Researcher: How can a nanobody grip a surface that mixes charged helices with an exposed strand, where burying polar groups means replacing the water around them? The target is a stress responsive protein from Bacillota.

Target sequence: MIRHVVCFRFKESEKSALGAAKELLLSMDGKVPSAKKIAVHLDELKSARSFDLMLEVWLEDFAALEEYQRDAYHAGTVKPFMHEKGETSVSMDFTE

Starting nanobody: QVQLVESGGGLVQAGGSLRLSCAASGFTVSGKDLAWYRQAPGKEREWVAAILAIGDATRYADSVKGRFTISRDNAKNTVYLQMNSLKPEDTAVYYCNVDLPDESGITHFYWGQGTQVTVSA

Backbone model:
């Protein structure tokens, strides 16, 4: 099992959309077959180095990560929303 | 430095065709996810099409399926949007987009300046 982790920072003008982003990301559960589990958390500390939102996706292996990235719902609905609202992101992928 | 420059927009009659270009510099389009978005007056920017790194898989919004085709030319470092059977509802500024890491590993979302497409009835 691998975990795909992404932290997003939203544009200052778009931070009111963080709640909607969380719901949209969670909606991939049951719509993106390769995603075995999804967790989303909003940052509470709001320090100078903090990001705004953390996404975690559990996938069977790195081949499943490629299927996730190509998924029609992910590529056509979720990613466009995040690209429109987001300013930066960082990621980490590891075997669990 | 990363730059995206859209071109090929213009005025066209309904039923006509246009090909938009997104010329990239500062990175190679090969192996990257690139997308087209559009924004009509008074509306939020909406996604139109994407070409994915893996397998050059393509994805389209329902409103453009069967009419628009996204492609890339790695030799010219350019992504295209072929728009056929254009409708007045396709009138918008069209933007291309890519996400890329900087030298510190932080991913930024890059946008072009846009190109205007106007479809007359």
């Amino acid at each position: 099992m691998i975990r795909h982790v992404v932290c997003f920072r939203f544009k200052e003008s778009e931070k009111s959309a963080l709640g909607a982003a969380k719901e949209l990301l969670l909606s991939m559960d049951g719509k993106v077959p390769s995603a075995k589990k999804i967790a989303v958390h909003l940052d509470e500390l709001k320090s100078a180095r903090s990001f705004d939102l953390m996404l975690e996706v559990w996938l069977e292996d790195f081949a499943a990560l490629e299927e996730y990235q190509r998924d029609a719902y992910h590529a056509g609905t979720v990613k466009p929303f995040m690209h429109e609202k987001g300013e930066t992101s960082v990621s980490m992928d590891f075997t669990e | 430095q990363v730059q995206l420059v859209e071109s090929g927009g213009g005025l066209v009659q309904a039923g006509g065709s246009l090909r938009l270009s997104c010329a990239a510099s500062g990175f190679t389009v090969s192996g990257k996810d690139l997308a087209w978005y559009r924004q009509a007056p008074g509306k939020e920017r909406e996604w139109v099409a994407a070409i994915l790194a893996i397998g050059d898989a393509t994805r389209y919004a329902d409103s453009v399926k069967g009419r628009f085709t996204i492609s890339r030319d790695n030799a010219k470092n350019t992504v295209y949007l072929q728009m056929n059977s254009l409708k007045p509802e396709d009138t918008a500024v069209y933007y291309c987009n890519v996400d890329l890491p900087d030298e510190s590993g932080i991913t930024h979302f890059y946008w072009g300046q846009g190109t205007q497409v106007t479809v007359s009835a």

Modeller: At the start, the binder's CDR1, CDR2 and framework meet the helices, while CDR3 reaches the strand. All structures and outcomes here are computed with a model, not measured. Numbering is sequential along each chain. Each mutant is compared with the best design so far, the parent, and replaces it only by ranking higher.

Researcher: What does I106L do in CDR3?

Modeller: It ranks lower. Isoleucine packs against the target's T88 and V90, whereas leucine trades V90 for target F51. Binder D99 also loses its hydrogen bond to target H83. Branching near the backbone may fit this strand surface better.

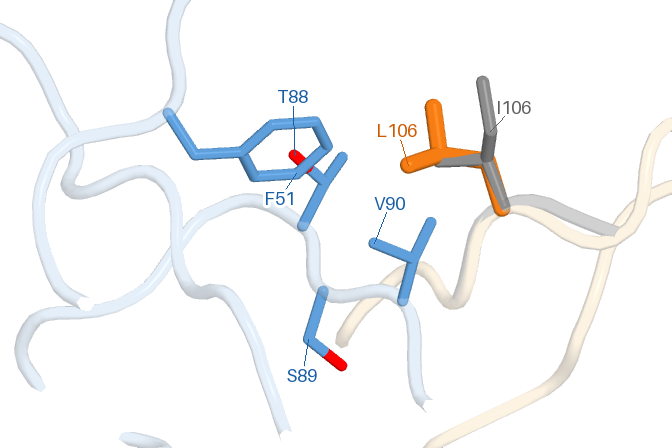
I106L beside target F51, T88 and V90, with the old side chain gray, the new one orange and target residues blue. Here and below, any dashes link polar atoms that lie close in one sampled model; a bond that most other predictions lack is treated as absent in the text.

Researcher: And I54F, in CDR2?

Modeller: That gives a predicted loss. Isoleucine lies against target E66 and R70, but phenylalanine keeps only R70, and binder T107 stops packing on target S89. A rigid ring probably sits less well against this helix.

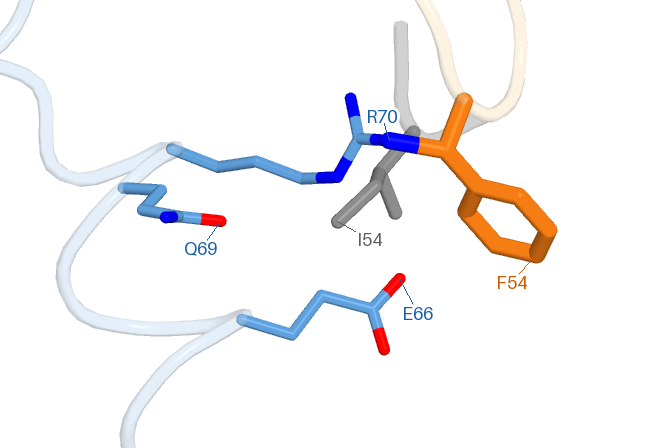
I54F with target E66, Q69 and R70.

Researcher: What about I54H?

Modeller: It is far inferior by the score. The model cannot place this mutant reliably, so there are no new contacts to read. A polar ring may be a poor substitute for hydrocarbon against target E66 and R70.

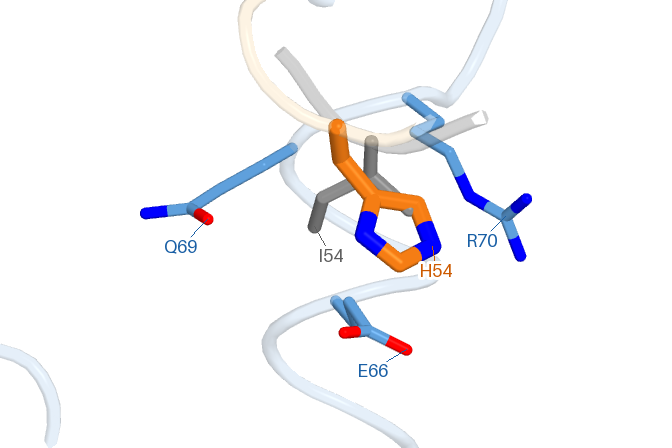
I54H with target E66, Q69 and R70.

Researcher: How does G105I fare in CDR3?

Modeller: The predicted loss is large, and the binding position becomes uncertain. Glycine only grazes target V90, but the loop may need its small size or backbone freedom.

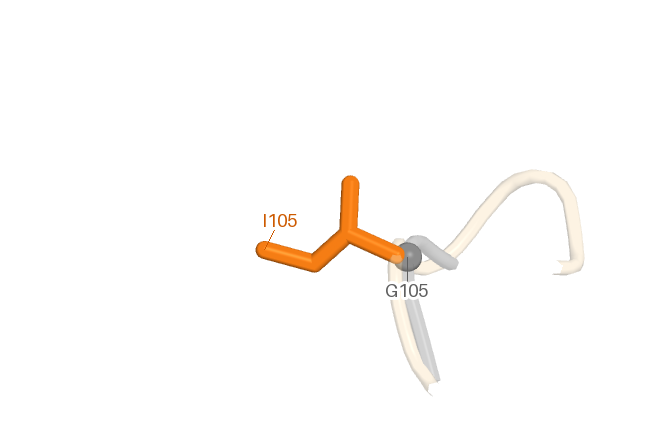
G105I, with no target residue near enough to draw.

Researcher: And L100V, in the same loop?

Modeller: It ranks higher and becomes the parent. Neither side chain touches the target consistently, and the mutant even loses D99's hydrogen bond to target H83 and T107's packing on target S89. The contacts do not explain this result.

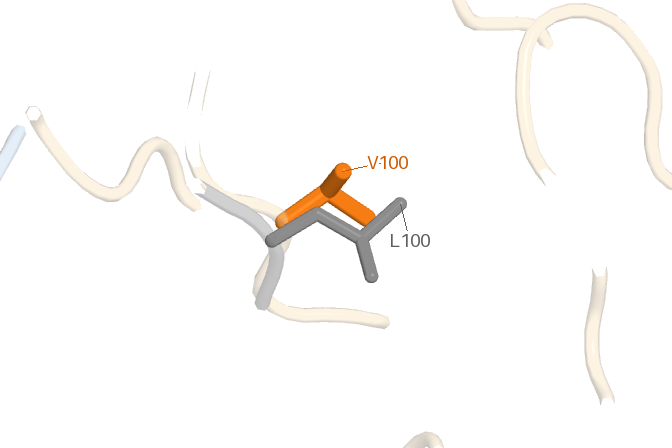
L100V, with no target residue within drawing range.

Researcher: What happens with R59K in CDR2 and T107I in CDR3?

Modeller: The modelled interaction gets weaker. Lysine keeps the hydrogen bond to target R70's backbone, but packs on target R70 and A75 instead of A72. Position 107 retains its backbone hydrogen bond with target S89, and binder D99 regains its bond to target H83. Neither change can be singled out.

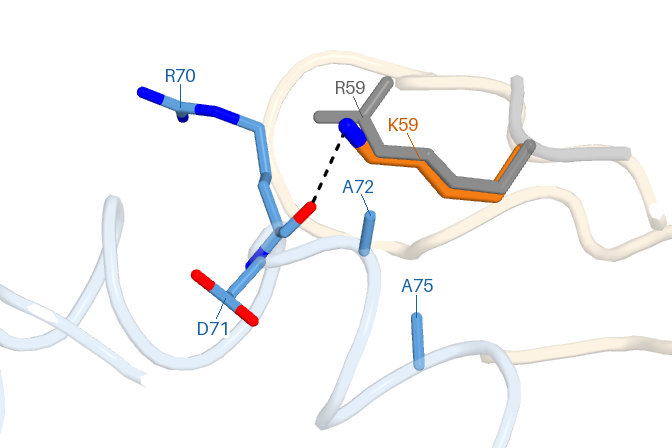
R59K with target R70, A72 and A75.

Researcher: What about F109L in CDR3?

Modeller: This mutant is inferior by the score. Phenylalanine packs against target F8, H83, G86, E87 and T88. Leucine preserves the backbone hydrogen bond to E87 but no longer reaches F8 or T88, suggesting that the broad ring fills this spot better.

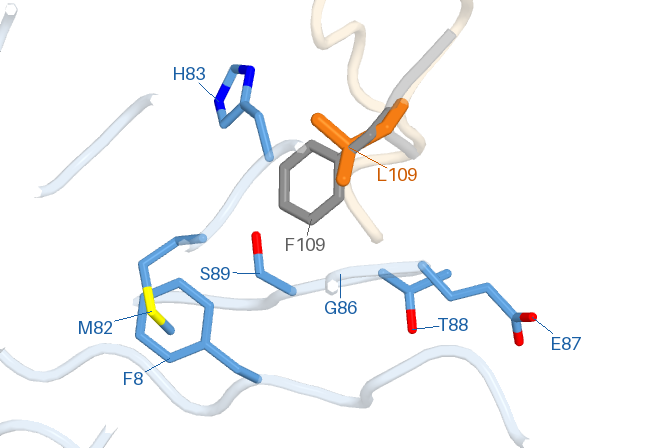
F109L with target F8, H83, G86, E87 and T88.

Researcher: How do I54V and G55R do together in CDR2?

Modeller: They bring a predicted gain, and both carry forward. Isoleucine touches only target E66 in the parent, while valine packs against E66, Q69 and R70. Where glycine has no lasting contact, arginine forms a salt bridge with E66, although it nears the positive R70. Closer packing, the charge pair or both could be responsible.

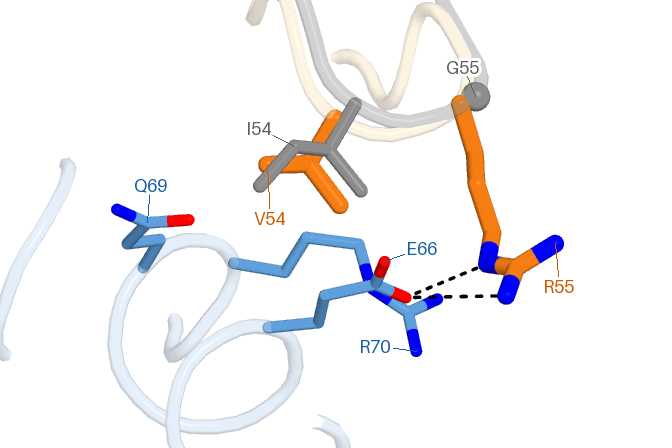
I54V and G55R with target E66, Q69 and R70.

Researcher: And R59G with F109Y?

Modeller: The pair ranks far lower. Glycine gives up the hydrogen bond to target R70's backbone and the packing on target A72 and A75. Tyrosine hydrogen bonds to target S89, but loses target F8 and the backbone bond to E87. In the framework, R45 loses its salt bridge to target E84, and W47 leaves target P80 for A72 and A75. The binder appears to shift, and either change could be the cause.

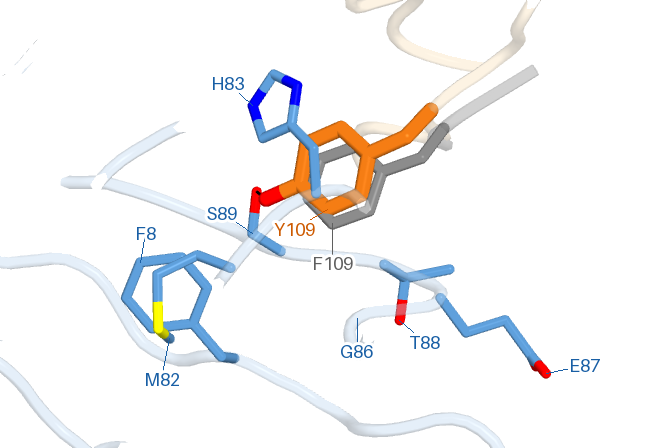
F109Y with target F8, H83, E87 and S89.

Researcher: What do T107S and H108Y do in CDR3?

Modeller: They weaken the modelled interaction. Serine keeps the backbone bond with target S89, and tyrosine packs on target T88 as histidine does. Binder D99 loses a salt bridge to target K79, which might matter, but the edited positions offer no clear explanation.

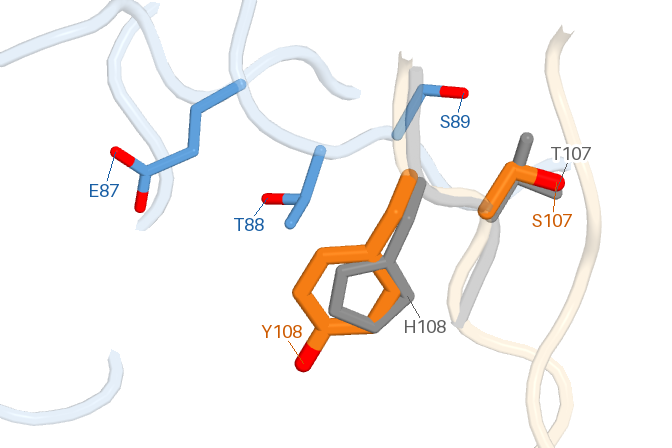
T107S and H108Y with target E87, T88 and S89.

Researcher: What about D33N in CDR1?

Modeller: The ranking is about level, so the parent stays. Aspartate forms a salt bridge with target K79, while neutral asparagine simply rests against it. The attraction may barely repay the cost of shedding water.

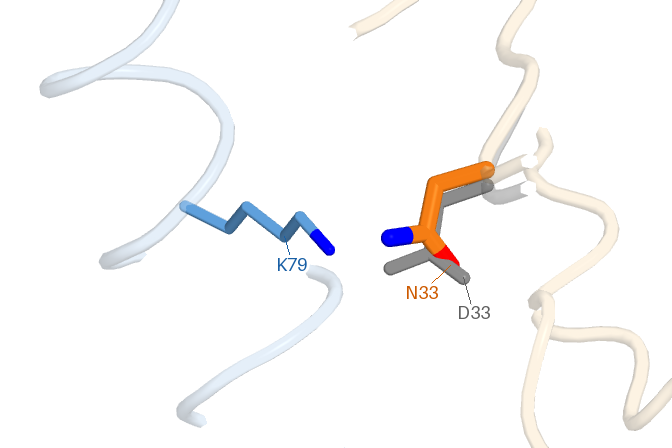
D33N with target K79.

Researcher: And R55L with R59K?

Modeller: The result is a predicted loss. Leucine cannot form the salt bridge to target E66 and only brushes target R70. Lysine holds the bond to R70's backbone but loses target A72 and A75, and framework W111 leaves target E84. Either arginine could be contributing.

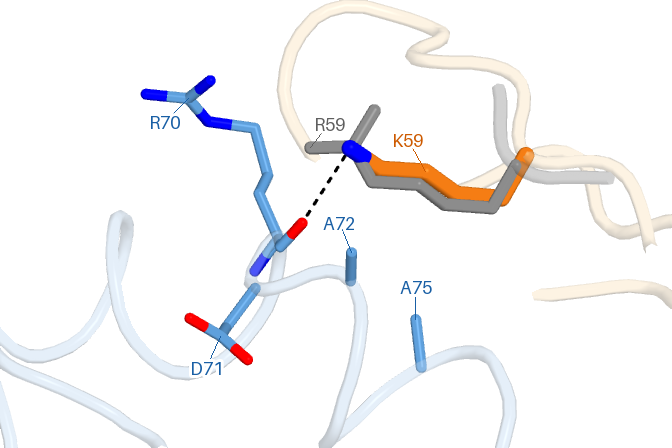
R59K with target R70, D71, A72 and A75.

Researcher: How does N97M fare in CDR3?

Modeller: It is superior by the score and becomes the parent. Asparagine hydrogen bonds to target H83, whereas methionine packs against it. A flexible, nonpolar side chain plausibly covers the ring without the cost of burying an amide.

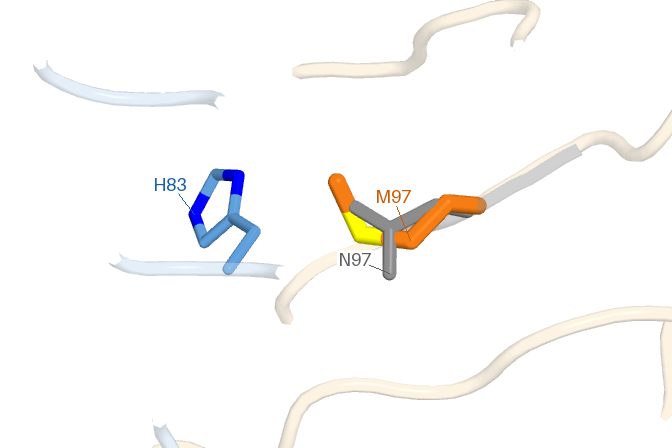
N97M with target H83.

Researcher: What about R55N with T107Y?

Modeller: The modelled interaction gets much weaker. Asparagine loses the salt bridge to target E66 and scarcely meets R70. Tyrosine keeps the backbone bond with target S89, but binder W111 comes off target H83. Lost charge pairing is a plausible cause, though tyrosine's bulk may contribute.

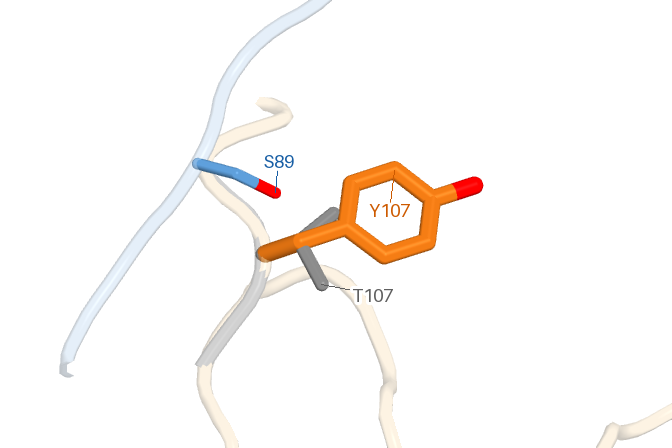
T107Y with target S89.

Researcher: And D33S?

Modeller: It ranks about the same, and D33 stays. Serine hardly reaches target K79, so the salt bridge goes, along with binder R59's packing on target A75 and W111's on target H83. As with asparagine, the charge seems dispensable.

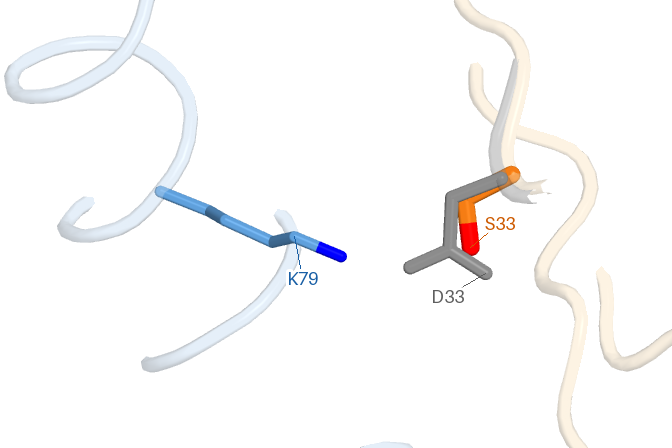
D33S with target K79.

Researcher: What does F109R do?

Modeller: It causes a large predicted loss, leaving no dependable model of the complex. Phenylalanine sits against target F8, H83, G86 and E87, and a charged side chain is probably costly to bury there.

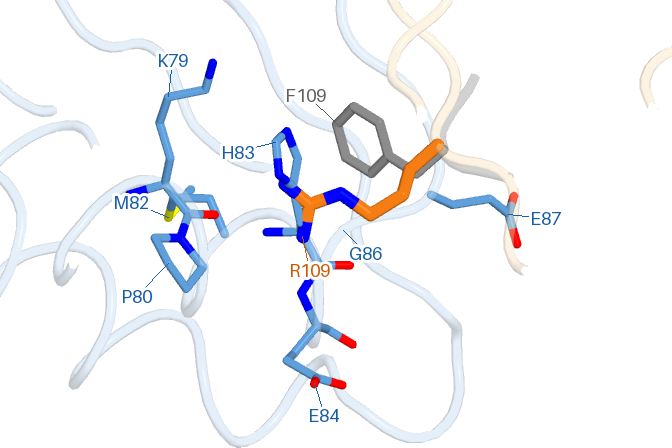
F109R overlaid on the earlier design's pose, with target M82, H83, G86 and E87.

Researcher: And V54Y?

Modeller: It ranks much lower. Valine contacts target E66, Q69 and R70, but tyrosine keeps only E66. Neighbouring R55 loses its salt bridge to E66, and framework Y37 leaves target E84. As with phenylalanine and histidine, a ring seems a poor fit here.

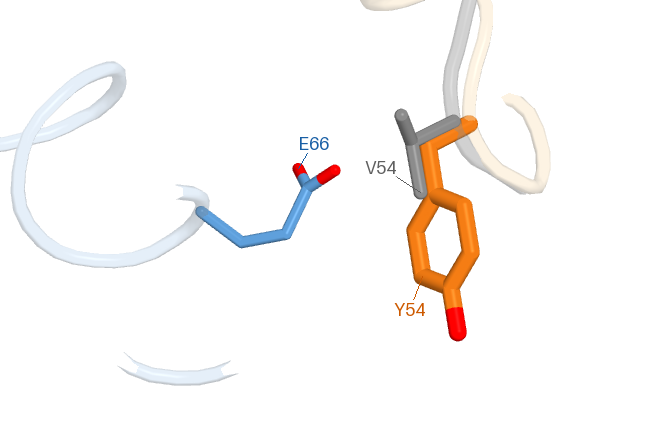
V54Y with target E66, the old binder overlaid on the new pose.

Researcher: Which design is best overall, and what does this target want?

Modeller: The best carries I54V, G55R, N97M and L100V. It ranks far above the start, and its predicted interface is confident.

Final nanobody: QVQLVESGGGLVQAGGSLRLSCAASGFTVSGKDLAWYRQAPGKEREWVAAILAVRDATRYADSVKGRFTISRDNAKNTVYLQMNSLKPEDTAVYYCMVDVPDESGITHFYWGQGTQVTVSA

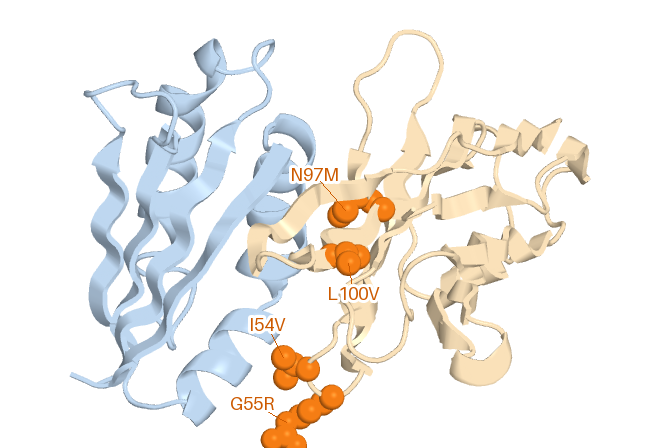
The final complex, with the target pale blue, the binder pale orange and side chains that differ from the start as orange spheres.

Modeller: The predictions favor a compact aliphatic side chain at binder position 54, against target E66, Q69 and R70. They also favor keeping arginine at 55 to pair with E66 and at 59 to bond with R70's backbone, though neither is changed alone. Near target H83, they prefer methionine at 97 and phenylalanine at 109, which also reaches target F8.

Along the strand, they favor isoleucine at 106, with the backbone at 107 and 109 bonding to target S89 and E87. Glycine at 105 and valine at 100 are preferred for less clear reasons. Framework Y37, R45, W47 and W111 cover the helix around target P80 and E84, but their importance is untested. Position 33 tolerates small neutral polar residues. The changes to avoid are rings at 54, bulk at 105, and a smaller or positively charged side chain at 109.